The starting design is a 72-residue helical minibinder that rests mainly on its second and third helices against the target, the ribonuclease P protein component from Spirochaetota.

Target: MVKLKRIQNKNTILQLLSKSSIFRGKKYRIHFKKGEEDFSYAISVSKHLGNAVKRNREKRWVRSIFYKYRFDINSGANVFIIIKQAGGLYTEAENEIFGFIKENFK

Starting design: MSEKSKRMVAEKRRELMAALEALQREARANPKDPSLRERLAKILIKYYIYLDEQMQDELNAFSEEFIAAIAQ

Modelled complex:
């Protein structure tokens, strides 16, 4: 099991936003680059999707889903998640992120 | 999205374009300036959330080329 961590520096985010693999889902755009010891992630919400309360709820969904499936994450990476669509069903969000994990980290 | 939010997004996109243009001018004038990477990083972090997916793809490509060019 790899450790779940937060991305701590801007240069890592720059690398992800300039050169990385991209998972293109309906709700999420996920930049990722494999080859790390841990699974480190950061979450961003498009500004137009709502107020701070709504944006924090969206971030909480992502964090909860990664935690739920943490034992399915078998290799490390740097991962930057952009939430591009608010609302919808939690189960659809869950299926999309699990699909990302299954395709790339099993 | 409200009209106020639409105006804010448009303003942020204009700010981004101006910042990228200024950065490109500085890179042409002084391509070895060690601050160029940090300035690009700050621009991306600040403005990425105001872009649609096509604009994000374009900015990614620009950023990759910019970094490659100044690394020489």
């Amino acid at each position: 099991m790899v450790k779940l961590k937060r991305i701590q520096n801007k240069n890592t985010i720059l690398q992800l936003l300039s050169k990385s693999s991209i998972f293109r889902g309906k709700k999420y755009r996920i930049h990722f680059k494999k080859g790390e010891e841990d699974f480190s992630y950061a979450i961003s919400v498009s500004k137009h999707l709502g107020n701070a309360v709504k944006r924090n709820r969206e971030k909480r969904w992502v964090r909860s889903i990664f935690y739920k499936y943490r034992f399915d994450i078998n290799s490390g990476a740097n991962v930057f998640i952009i939430i591009k669509q608010a609302g919808g069903l939690y189960t659809e969000a869950e299926n999309e992120i699990f699909g990302f994990i299954k395709e790339n980290f099993k | 999205m409200s009209e106020k939010s639409k105006r804010m997004v448009a303003e942020k996109r204009r700010e981004l374009m101006a910042a990228l243009e200024a950065l490109q001018r500085e890179a042409r004038a002084n391509p070895k300036d060690p601050s160029l990477r940090e300035r690009l990083a700050k621009i991306l972090i600040k403005y990425y959330i105001y872009l649609d997916e096509q604009m994000q793809d374009e900015l990614n490509a620009f950023s990759e080329e910019f970094i490659a060019a100044i690394a020489q």

In helix 2, binder L40, A41, L44 and I45 cover a target helix bearing K10, I13, L14 and L17, while binder Y48 hydrogen-bonds to target H31. In helix 3, binder E53 and D57 face the target's basic R24, R29 and K84. All structures and binding outcomes here come from computation, not measurement. Each step mutates the template, meaning the best design so far.

## Step 1: Positions 5 and 42

Binder S5 and K42 make no steady contact with the target. Imagine a version with S5→A/K42→E: how would its affinity compare?

Result: Predicted affinity is higher, and this becomes the template. A5 grazes target H48, and E42 forms a salt bridge with target K10. Replacing repulsion with attraction plausibly helps, though neither mutation is tested alone.

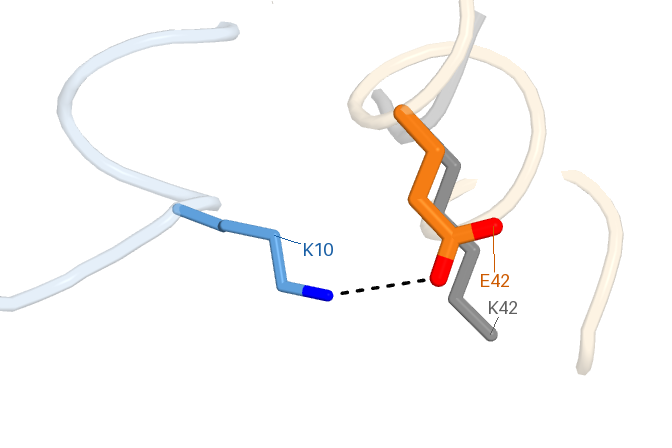
K42→E beside target K10, with the old side chain gray, the new one orange and target residues blue. In every panel, a dashed line is a polar contact in that particular model; a bond that most other predictions lack is treated as absent in the text.

## Step 2: Position 40

Binder L40 lies against target L14. Rank L40→V against the template: which binds more strongly?

Result: The template does, in the prediction. Valine still reaches L14, but the shorter side chain may cover it less well. Binder E53 also loses its salt bridge to target R24.

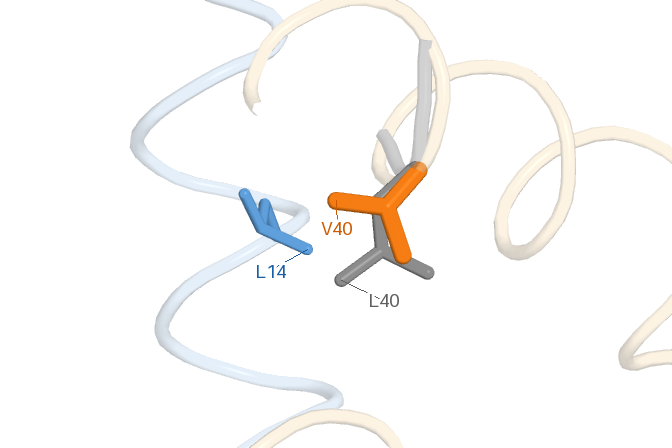
L40→V beside target L14.

## Step 3: Positions 37 and 57

Binder R37 hydrogen-bonds to target N11 and leans on L14, while binder D57 pairs with target R24 and R29. Is R37→F/D57→H predicted to bind more strongly?

Result: No, far more weakly, with no reliable placement on the target. Phenylalanine cannot make arginine's hydrogen bond and histidine lacks the negative charge, so either could be responsible.

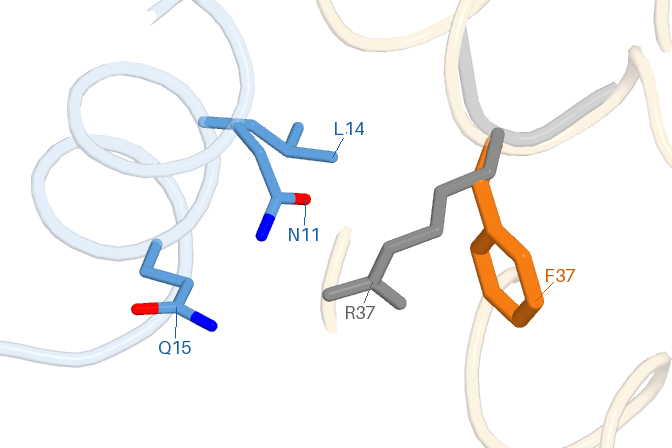
R37→F, overlaid on the template's pose, with target N11, L14 and Q15.

## Step 4: Position 5

Binder A5, in helix 1, just brushes target H48. How would affinity compare with A5→T?

Result: Predicted affinity is lower, although threonine contacts H48 more fully. A branched side chain may fit poorly here or strain the helix.

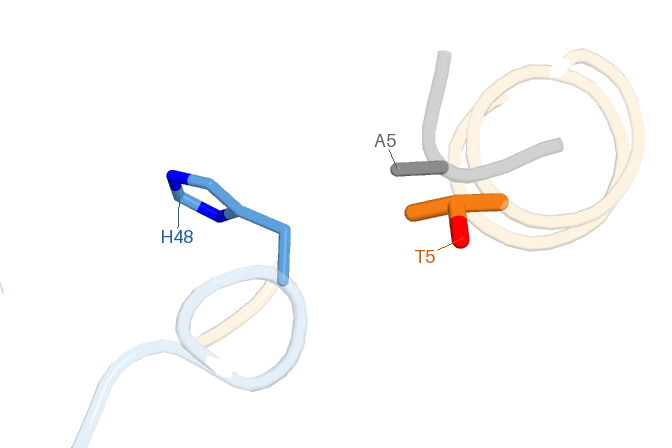
A5→T beside target H48.

## Step 5: Position 56

Binder Q56 rests against target R29 and hydrogen-bonds to it. Which binds more strongly, Q56→D or the template?

Result: The template is predicted to be far stronger, and the variant's pose is uncertain. An acid near arginine looks attractive, but the site may need glutamine's reach and neutral amide.

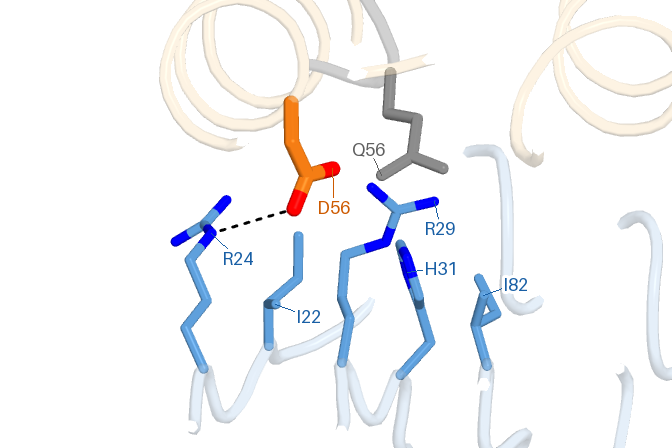
Q56→D among target I22, R24, R29, H31 and I82.

## Step 6: Positions 41 and 56

Binder A41 sits against target L14, and binder Q56 against target R29. Is A41→L/Q56→R predicted to bind more strongly?

Result: No, far more weakly, and no dependable pose emerges. Leucine may crowd a snug spot, and arginine may repel R29; the effects cannot be separated.

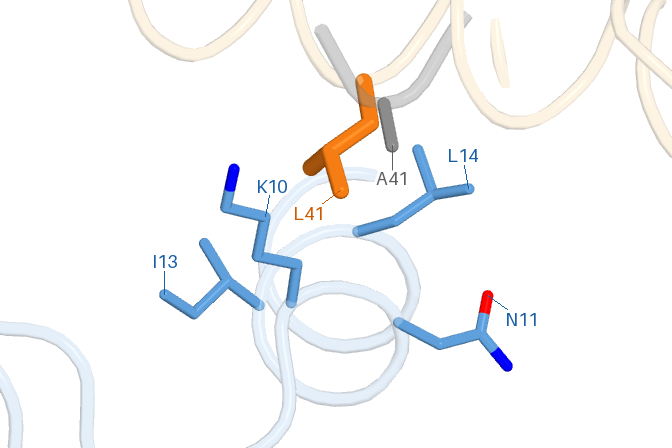
A41→L near target K10, N11, I13 and L14.

## Step 7: Positions 5 and 44

Binder A5 grazes target H48, and binder L44 covers target L14 and L17. Imagine A5→L/L44→N: how would affinity compare?

Result: Predicted affinity is far lower, with no settled pose. Asparagine is a poor partner for two leucines, though added bulk at position 5 may contribute.

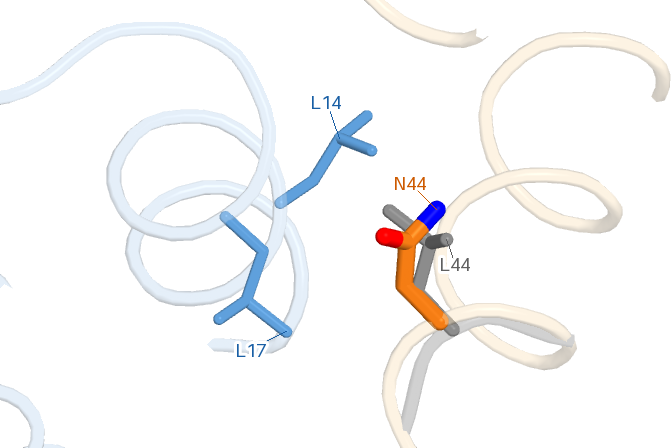
L44→N, overlaid on the template's pose, with target L14 and L17.

## Step 8: Position 50

Binder Y50 lightly touches target S46 and H48. How does Y50→L rank against the template?

Result: The template is predicted to bind far more strongly. Leucine keeps the same light contacts, while binder R37 loses its hydrogen bond to target N11. The local contacts do not explain so large a drop.

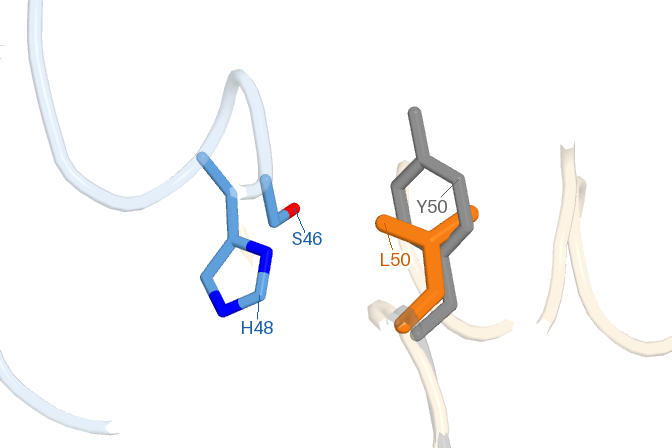
Y50→L beside target S46 and H48.

## Step 9: Positions 37, 41 and 50

Binder R37 meets target N11 and L14, binder A41 also meets L14, and binder Y50 skims target S46 and H48. Is R37→G/A41→L/Y50→R predicted to bind more strongly?

Result: No, far more weakly, without a trustworthy pose. Glycine removes a contacting side chain and may loosen the helix, but the other two mutations are also suspects.

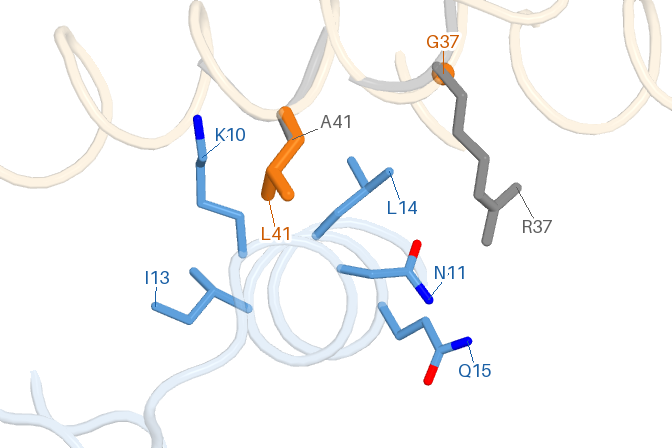
A41→L and R37→G, overlaid on the template's pose, with target K10, N11, I13, L14 and Q15.

## Step 10: Positions 38, 56 and 64

Binder E38 grazes target K10, binder Q56 bonds to target R29, and binder E64 forms a salt bridge with target K19. How would affinity compare with E38→S/Q56→E/E64→R?

Result: Predicted affinity is far lower, and the pose is unresolved. As in steps 5 and 6, position 56 has gained a charge, a possible cause that this combination cannot isolate.

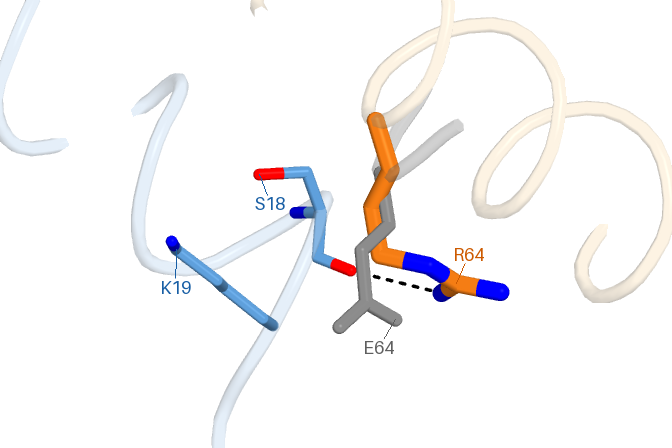
E64→R beside target S18 and K19.

## Step 11: Positions 37, 53 and 64

Binder R37 bonds to target N11, binder E53 pairs with target R24, R29 and K84, and binder E64 with target K19. Which binds more strongly, R37→N/E53→L/E64→M or the template?

Result: The template is computed to be far stronger; the variant finds no convincing placement. Leucine cannot complement the basic cluster, which may matter alongside the other changes.

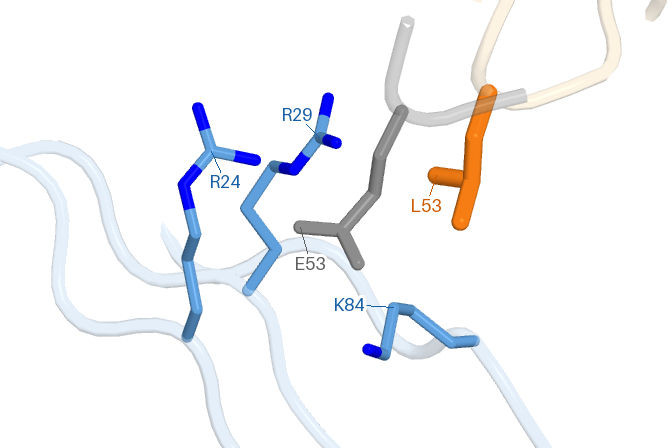
E53→L facing target R24, R29 and K84.

## Step 12: Positions 60, 64 and 65

Binder N60 skims target L17, S18, I22, R29 and H31. Binder E64 pairs with target K19, while binder E65 has no steady partner. Is N60→S/E64→R/E65→Q predicted to bind more strongly?

Result: Yes, far more strongly, and it becomes the template. S60 hydrogen-bonds to the backbone of target L17, and R64 to that of target S18 while lying along S18 and K19. Q65 stays unengaged. The new bonds plausibly anchor the end of the target helix, though the credit cannot be divided. Evidently E64→R is tolerable, which points to its companions in step 10.

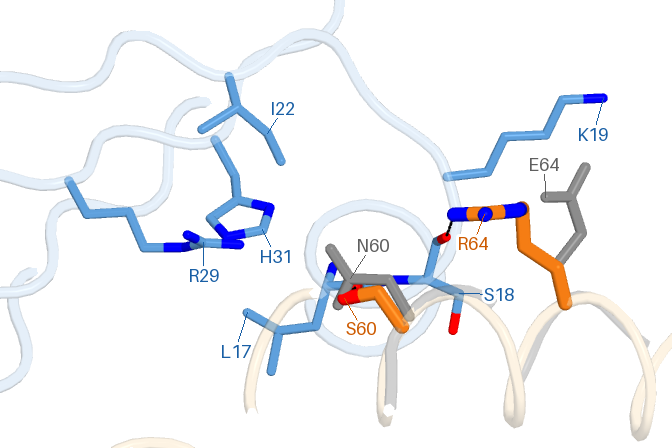
N60→S and E64→R near target L17, S18, K19, I22, R29 and H31.

## Step 13: Position 55

Binder M55 has no steady target contact. Imagine M55→E: how would affinity compare?

Result: Predicted affinity is roughly unchanged, and the template stays. Glutamate also finds no partner, probably because this position lies away from the interface.

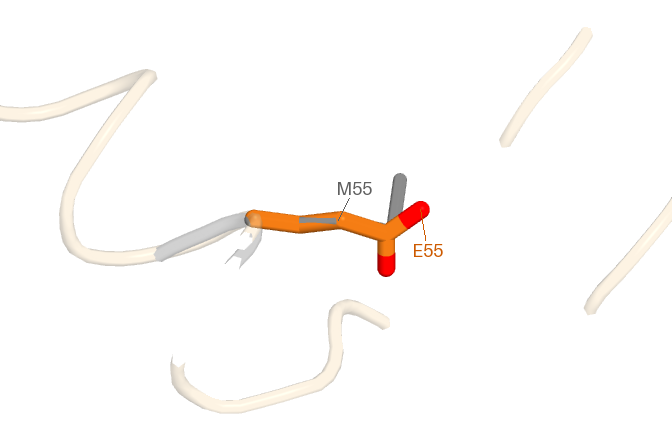
M55→E, with no target residue close enough to draw.

## Step 14: Position 49

Binder I49, late in helix 2, lies against target S46. Rank I49→P against the template: which binds more strongly?

Result: The variant is predicted to be stronger and becomes the template. P49 keeps the contact and adds a hydrogen bond from its backbone to S46. Binder Y50 now bonds to the backbone of target K47 and rests on H48, and binder S63 bonds to target S18. Proline may shape the helix end favorably, outweighing the lost binder–target links L44–L14, E53–R24 and the Q56–R29 hydrogen bond.

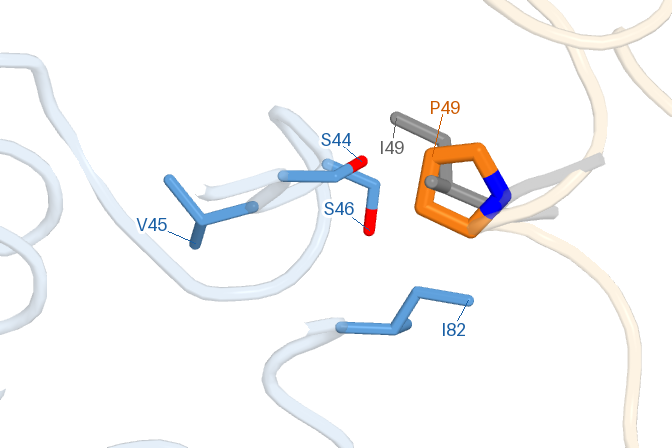
I49→P near target S44, V45, S46 and I82.

## Step 15: Position 49

Binder P49 touches target S46 and bonds to it through the backbone. Is P49→E predicted to bind more strongly?

Result: No, far more weakly. Glutamate still touches S46 and bonds to target S44, but the backbone bond disappears, as do the bonds from binder Y50 to target K47 and binder S63 to target S18. This supports a role for proline's backbone geometry.

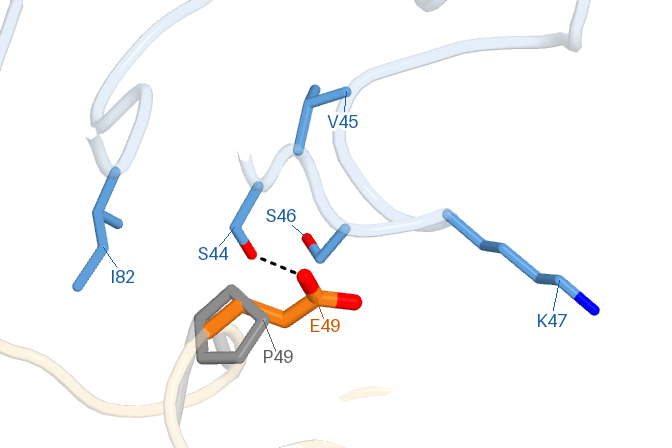
P49→E near target S44, V45, S46, K47 and I82.

## Step 16: Positions 50, 53 and 64

Binder Y50 engages target S46, K47 and H48, binder E53 pairs with target R29 and K84, and binder R64 grips target S18 and K19. How would affinity compare with Y50→Q/E53→D/R64→L?

Result: Predicted affinity is lower. Q50 keeps the K47 backbone bond but loses the ring's contacts, D53 keeps the salt bridges, and L64 touches only K19. Retaining the charge may limit the damage.

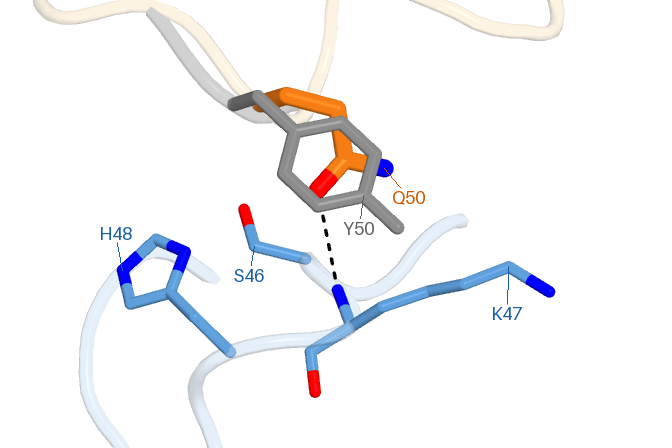
Y50→Q beside target S46, K47 and H48.

## Step 17: Positions 5 and 53

Binder A5 grazes target H48, and binder E53 pairs with target R29 and K84. Which binds more strongly, A5→V/E53→I or the template?

Result: The template is predicted to be far stronger. I53 touches R29 and K84 but cannot form salt bridges. V5 presses on target H48, while binder M8 and V9 lose contact with it. Lost charge and a displaced helix 1 could both contribute.

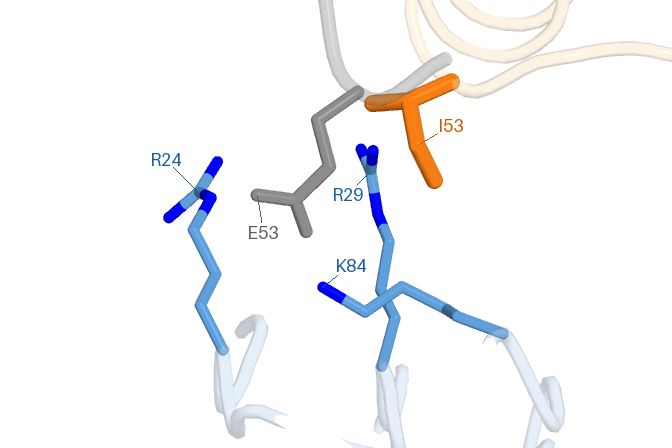
E53→I facing target R24, R29 and K84.

## What this target wants

The best design comes from step 14 and carries S5→A/K42→E/I49→P/N60→S/E64→R/E65→Q. It has a confidently modelled interface and is predicted to bind far more strongly than the start.

Final design: MSEKAKRMVAEKRRELMAALEALQREARANPKDPSLRERLAEILIKYYPYLDEQMQDELSAFSRQFIAAIAQ

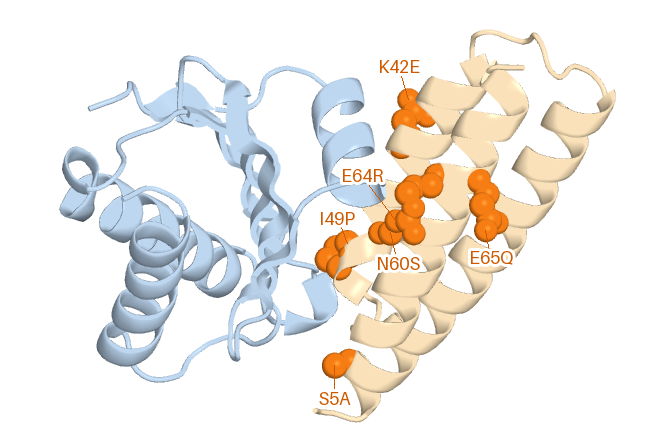
The final complex, target pale blue and binder pale orange, with side chains that differ from the start as orange spheres.

The predictions favor a nonpolar face of binder L40, A41, L44, I45 and I67 over target I13, L14 and L17, flanked by binder R37 and Y48 bonding to target N11 and H31. They favor acids at binder 42, facing target K10, and at 53 and 57, facing target R24, R29 and K84. Binder S60 and R64 suit the backbone of target L17 and S18. Many of these preferences rest on combined mutations or modelled contacts alone.

Single mutations give firmer support for binder L40, P49, Y50, Q56 and A5, while position 55 appears tolerant. The predictions argue against enlarging binder 5 or putting a charge at 56 and, more tentatively, against bulk at 41, polarity at 44, replacing R37, or removing the acids that meet the basic cluster.